Student: The target is an HPr family phosphocarrier protein from Anaerostipes: MVKKTIQLDTVEDVKTFAAAAGRYDGSVDLKSDRYVINAKSILGIFSLNISHPLELQIEPEKSDYGKFLEEIDEYIIG
The starting design is an 89-residue minibinder: SIRLEYVREALEVFRVKLKKQGKIITDEFIDKVLKIFEKVERNEGITSEIMDEAQREIAKLLKELGIDPTEEEIDELGEDMVEAQLKNQ

Backbone model:
């Protein structure tokens, strides 16, 4: 499991991020406090407080992992 | 932390968008969706499984109104909810 810190500032960021996660073959979760949700679902992302950074949890053992990281690189802050 | 006022705001925006397409959702539908999110918020932790079930329940409610619950319509509702959250921060 790979962990990253991300920031999503706008609805467009959320849409682009969720679409990229949806294309990735592996598991992608977002965590904030006690909430862990499937990052592929915009409705799920709504349940988080996105005003602050989120923990991104990625299962890296898929061939498209590198492509996924490139697609979301602009949201990674740590 | 799900804020029900943002869910209601998003549902009213969603209602307006659907009406422009000739699709009508009711006050009863809105109340039922609010109850779904109220149940979700009562959990100690929200998981992807809980949110997936909530999404399926919403899709069922849309189907009961004769509205075909496409992935795009559910995503649009989610976008409206995110927008309501961001607008009020």
């Amino acid at each position: 499991m790979v962990k990253k810190t991300i920031q999503l500032d706008t609805v467009e960021d959320v849409k682009t991020f969720a679409a990229a996660a949806g294309r990735y073959d592996g598991s992608v979760d977002l965590k904030s406090d006690r909430y862990v949700i499937n990052a592929k679902s915009i409705l799920g992302i709504f349940s988080l407080n996105i005003s602050h950074p989120l923990e991104l949890q990625i299962e890296p053992e898929k061939s498209d992992y590198g492509k996924f990281l490139e697609e979301i690189d602009e949201y990674i802050i740590g | 932390s799900i804020r029900l006022e943002y869910v209601r705001e998003a549902l009213e925006v969603f209602r307006v968008k659907l009406k422009k397409q000739g699709k009508i959702i009711t006050d009863e539908f809105i109340d039922k969706v609010l109850k779904i999110f109220e149940k979700v918020e009562r959990n100690e932790g929200i998981t992807s499984e809980i949110m997936d079930e909530a999404q399926r329940e919403i899709a069922k409610l849309l189907k009961e109104l004769g509205i075909d619950p496409t992935e795009e319509e559910i995503d649009e509702l989610g976008e409206d909810m995110v927008e309501a959250q961001l607008k009020n921060q």
Where do they meet?

Tutor: The structures and binding effects here are a model's predictions, not measurements. The binder covers a greasy helical patch, target I42, L43 and F46, with V11 and I50 nearby. Its fourth helix supplies many contacts, while its I46 and S48 pair backbone to backbone with the target's strand at V36.

Student: Is a mutant with G45→F and V82→I predicted to be the better binder?

Tutor: Yes, predicted better. In a binder loop, F45 rests against target R34, which glycine only grazed. On the fourth helix, I82 keeps valine's contacts with target V14 and F46 and reaches V11 too. Both plausibly bury more surface, though I cannot divide the credit. This becomes the parent, on which further swaps are made.

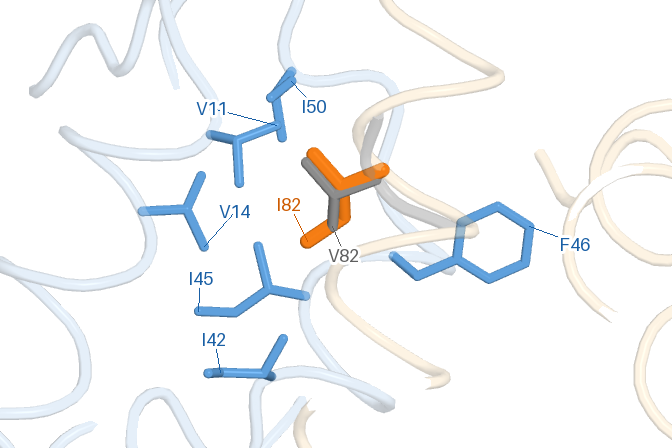
V82→I beside target V11, V14 and F46, with the old side chain gray, the new one orange and target residues blue. In every panel, a dashed line is a polar contact in that particular model; the text follows the consensus of the predictions, so the two can differ.

Student: Gain, loss or no change from N43→S?

Tutor: No predicted change. This binder loop residue hydrogen-bonds to target R34 through its backbone, which serine does equally well. The parent stays.

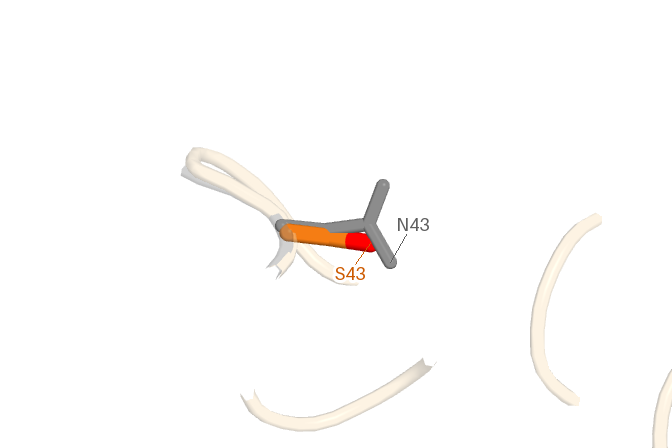
N43→S, with no target residue near enough to draw.

Student: Do E76→K and D80→E make the binder stick better?

Tutor: Yes, modelled binding improves. Neither fourth-helix position touches the target steadily, before or after. Elsewhere, binder Q55 gains a hydrogen bond to target S41, and binder M51 loses target G44. Lysine and glutamate four residues apart might steady the helix, but the contacts offer no direct explanation. Both swaps join the parent.

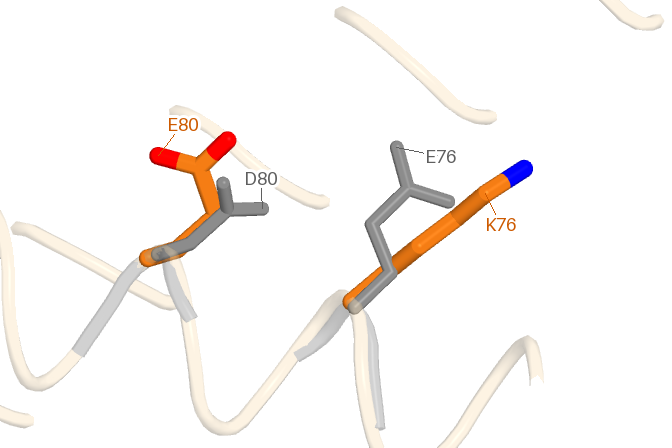
E76→K and D80→E, with no target residue close enough to show.

Student: Say we engineer in I46→W and S48→Y. What happens to binding?

Tutor: A predicted loss. Binder I46, in the loop, makes backbone hydrogen bonds with target R34 and V36; tryptophan retains only the V36 pairing. At position 48, in the third helix, tyrosine gives up serine's backbone bond to target V36 and reaches target D29 instead. Binder E41 also loses its bonds to target Y35 and the charge of R34. Two large rings may disturb the fit along the strand.

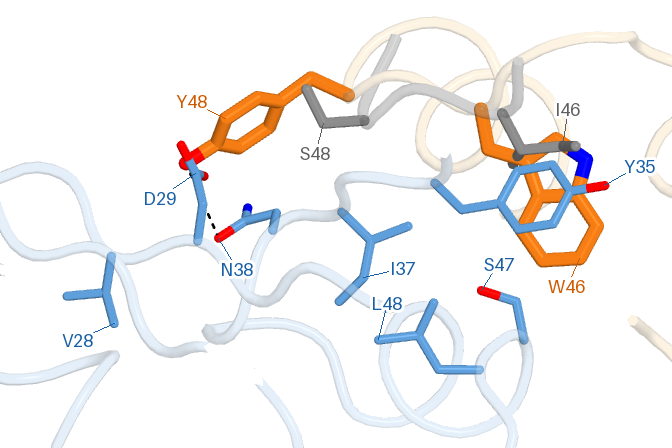
I46→W and S48→Y near target D29, Y35, I37 and N38.

Student: Suppose someone swaps in E41→M and L86→A. An upgrade?

Tutor: No, a large predicted downgrade. In the second helix, binder E41 forms a salt bridge with target R34 and a hydrogen bond with Y35; uncharged methionine keeps only the backbone bond to R34. In the fourth, L86 lies against target T10 and I50, whereas alanine merely brushes V11. Either loss could be responsible.

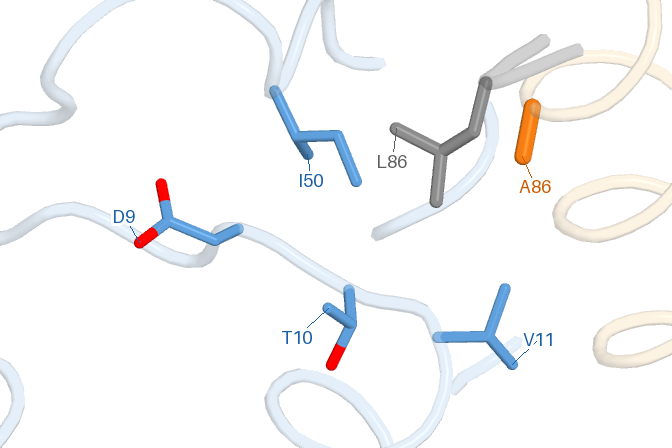
L86→A beside target D9, T10, V11 and I50.

Student: With E79→Q and M81→V, is binding tighter or looser than the parent's?

Tutor: Much looser, by prediction. Binder E79 lies against target V11, K15 and I42; glutamine hydrogen-bonds to K15 but leaves the other two. Binder M81 covers target L43 and F46, while the shorter valine hardly reaches F46. The fourth helix seems to lose cover over the greasy patch, though the swaps are not separated.

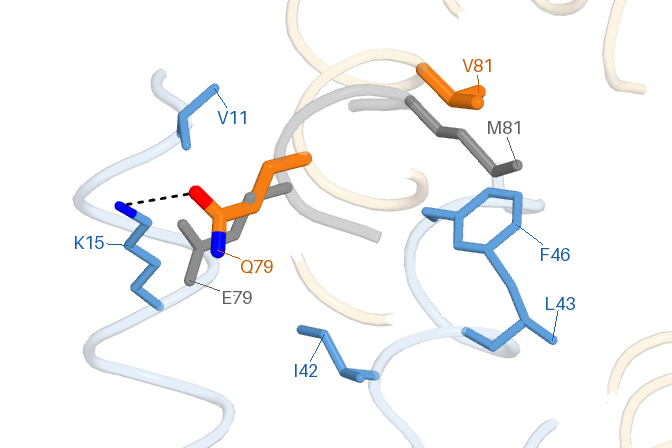
E79→Q and M81→V facing target V11, K15, I42, L43 and F46.

Student: Is S48→Y alone predicted to bind better?

Tutor: No, predicted worse. Tyrosine here keeps serine's backbone pairing with target V36 and its contacts with I37 and N38, so the contacts don't explain the drop. It does show that this swap is unfavorable without any tryptophan at binder position 46.

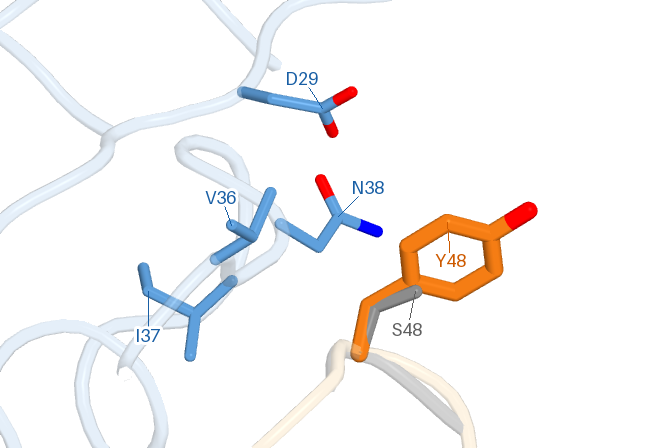
S48→Y next to target D29, V36, I37 and N38.

Student: Gain, loss or no change from G78→M with M81→K?

Tutor: A large predicted loss. The model cannot place this mutant on the target with confidence, so there are no new contacts to read. In the parent, binder G78 just skims target I42, L43 and F46, and M81 rests on the last two. Methionine may crowd the space glycine leaves, and lysine would bring a charge onto an oily surface.

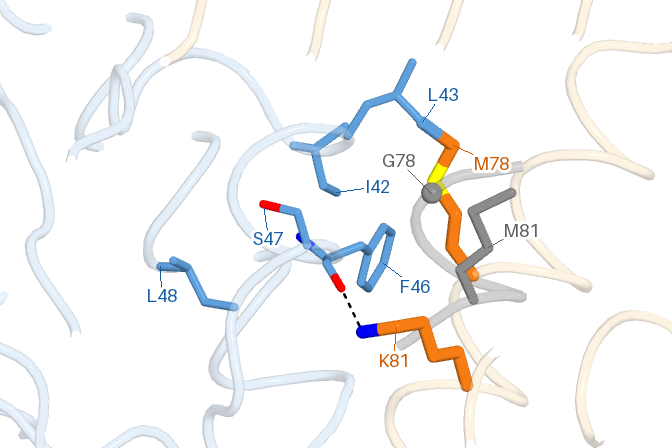
G78→M and M81→K with target I42, L43 and F46.

Student: Do E44→P and M81→V help it stick?

Tutor: No, expected binding is far worse. Binder loop position 44 only grazes target R34, as either glutamate or proline. V81 touches target F46 but loses methionine's contact with L43, and binder F45 comes off target R34. Both mutants carrying V81 fare badly, which casts suspicion on it, although proline could also distort the loop.

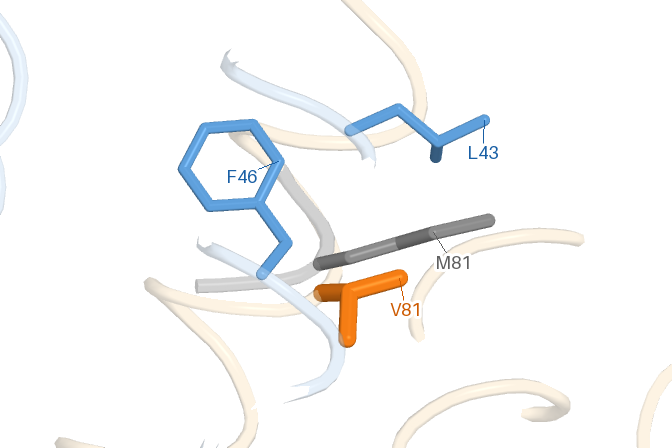
M81→V opposite target L43 and F46.

Student: Say we put in D75→E. Gain, loss or no real change?

Tutor: A predicted gain. Aspartate at this fourth-helix position touches target I42; glutamate, one carbon longer, lies against F46 instead. Binder F37 and M51 gain contact with target L43, and binder S48 bonds to the backbone of target N38, while binder I2 and V7 leave F46. Extra reach, or a residue better suited to a helix, may explain it. E75 is carried into the parent.

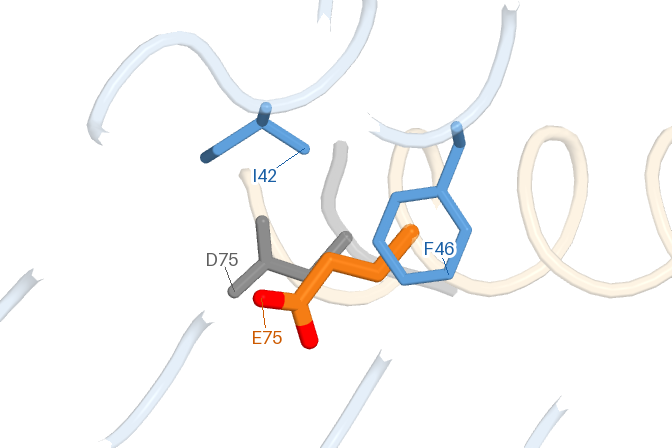
D75→E beside target I42 and F46.

Student: Would E75→M then be an upgrade?

Tutor: No, the prediction is more of a wash. Methionine rests on target F46 just as glutamate does. That suggests the position benefits from a long, flexible side chain and has little need of the charge. The parent keeps E75.

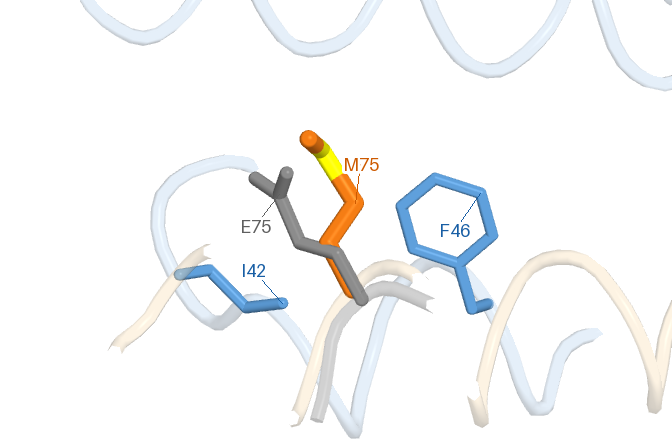
E75→M alongside target I42 and F46.

Student: Tighter or looser with E75→W and Q85→M?

Tutor: Far looser in the model. Binder W75 touches more of the target, adding K15, A18 and I42 to F46. But binder Q85, late in the fourth helix, hydrogen-bonds to the backbone of target L48 and I50, and methionine can only lean on N49 and I50. Losing those bonds is a likely cost, though tryptophan's bulk could also be at fault.

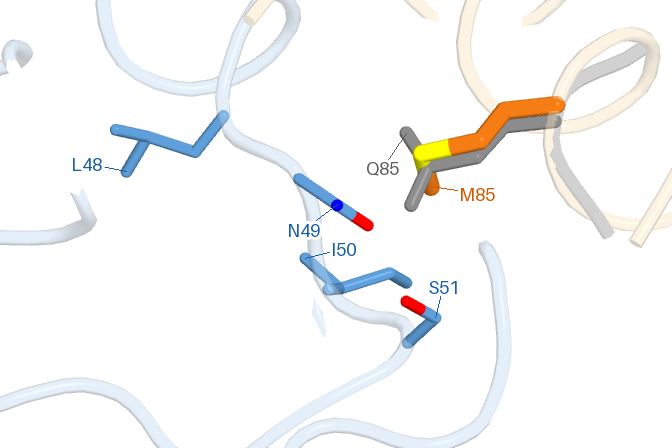
Q85→M at target L48, N49, I50 and S51.

Student: Is the mutant with E79→N and L86→K predicted to be better?

Tutor: No, predicted far worse. In this parent, binder E79 makes a salt bridge with target K15 and lies against V11 and F46. Shorter, neutral asparagine keeps only V11. Binder K86 gives up leucine's packing on target T10 and I50 and just brushes D9 and T10. A charge pair and a hydrophobic contact go together, so neither can be singled out.

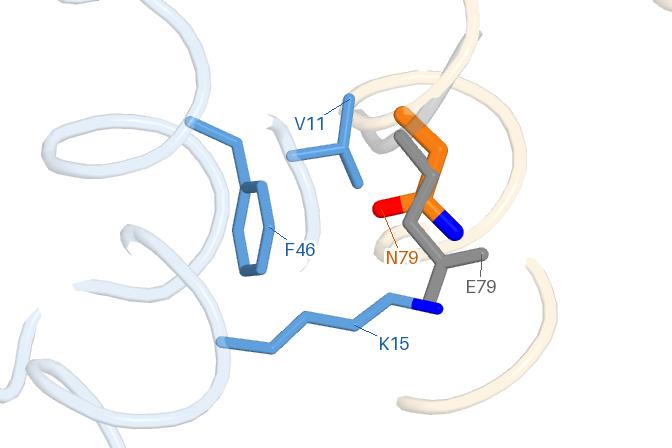
E79→N near target V11, K15 and F46.

Student: Gain, loss or no change from M51→V?

Tutor: A large predicted loss. From the third helix, binder M51 stretches across target I37, L43 and G44. Valine keeps I37 and touches S47 but misses the other two. Binder F37 also leaves target L43, and binder D52 loses its hydrogen bond to target S41. With just one swap, the inference is firmer: a short, branched side chain seems unable to fill the space between the target's strand and helix.

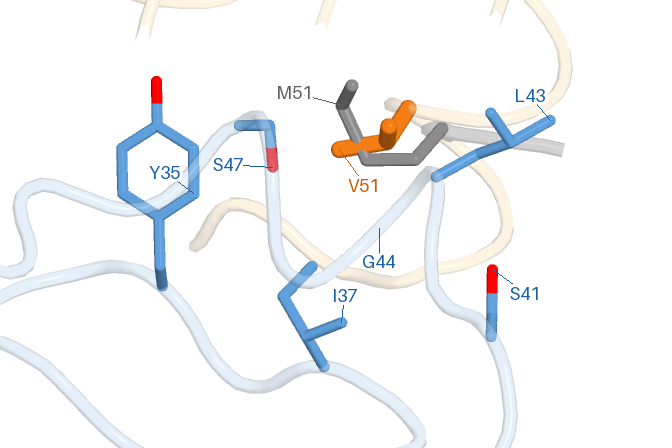
M51→V among target I37, L43, G44 and S47.

Student: Does M51→V together with E71→L improve binding?

Tutor: No, predicted binding is again far worse. Binder V51 now touches only target S47. At binder position 71, in the fourth helix, leucine contacts target L43 where glutamate contacted I42. That hydrophobic contact does not make up for valine, which is costly enough alone that we learn little about leucine.

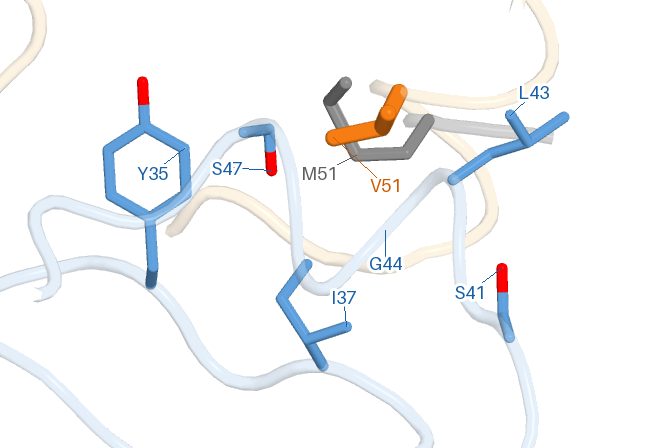
M51→V with target Y35, I37, L43 and S47 around it.

Student: Say we introduce F45→V and E71→P. What changes?

Tutor: No real change in predicted binding. By now binder F45 only grazes target R34, and valine settles against target V36 instead. Binder P71 has less contact with target I42 than glutamate does. Both positions look tolerant, unless their effects cancel. The parent stays.

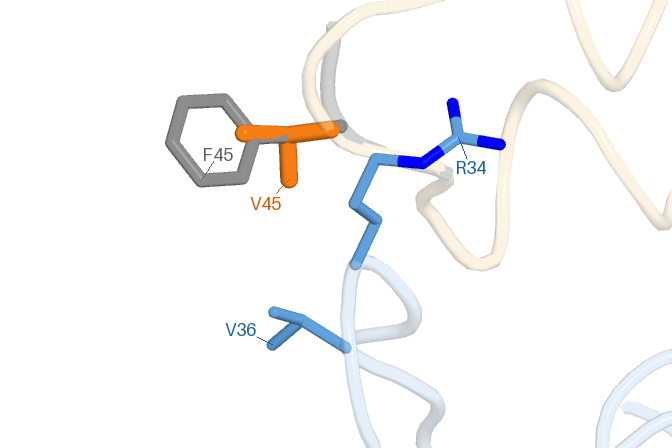
F45→V by target R34 and V36.

Student: Suppose we swap in F37→R. An upgrade?

Tutor: No, a steep computed downgrade. Binder F37, in the second helix, rests on target L43. Arginine hydrogen-bonds to target Y35 instead, while binder M51 loses target L43 and G44, and binder D52 loses target S41. The ring probably supports a hydrophobic cluster that a charged side chain disrupts.

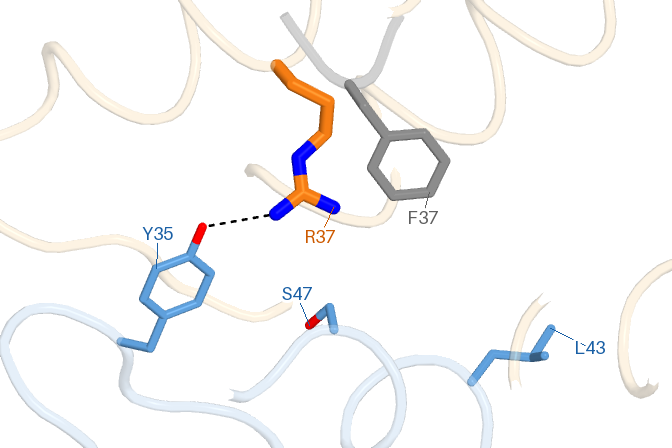
F37→R near target Y35, L43 and S47.

Student: Which design is best overall?

Tutor: The one carrying G45→F, V82→I, E76→K, D80→E and D75→E. It is predicted to bind far better than the start, with a confidently modelled interface.
Its sequence is: SIRLEYVREALEVFRVKLKKQGKIITDEFIDKVLKIFEKVERNEFITSEIMDEAQREIAKLLKELGIDPTEEEIEKLGEEMIEAQLKNQ

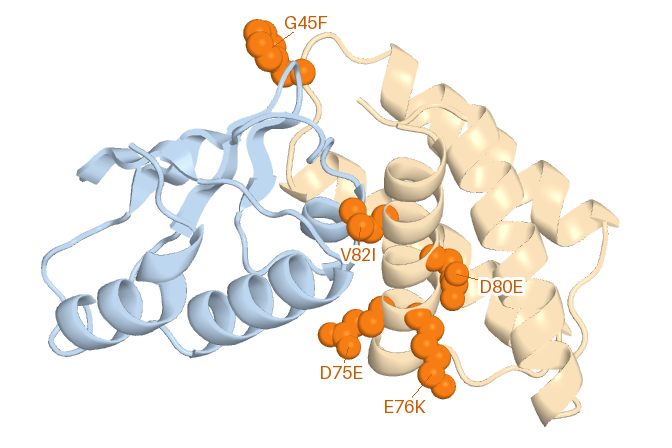
The final complex, with the target pale blue, the binder pale orange and side chains that differ from the start as orange spheres.

Student: So what does this target want from a binder?

Tutor: The predictions favor hydrophobic cover over target L43, F46 and V11. The clearest cases are binder F37 and M51: an aromatic ring and a long, unbranched side chain meeting at target L43. At binder 75, glutamate or methionine reaches target F46. Binder M81, I82 and L86 extend the greasy face, although their evidence comes from paired swaps.

Around that core, and also judging from paired swaps, the predictions favor keeping binder E41 against target R34, binder E79 against target K15, binder Q85 bonded to the backbone of target L48 and I50, and binder I46 paired with the target's strand. Binder 43, and perhaps 45 and 71, allow more freedom.

They argue against tyrosine at binder 48, valine at 51 and arginine at 37. More tentatively, avoid shortening or charging 81 and 86, crowding 78, or trading the polar bonds at the rim for hydrophobic contact.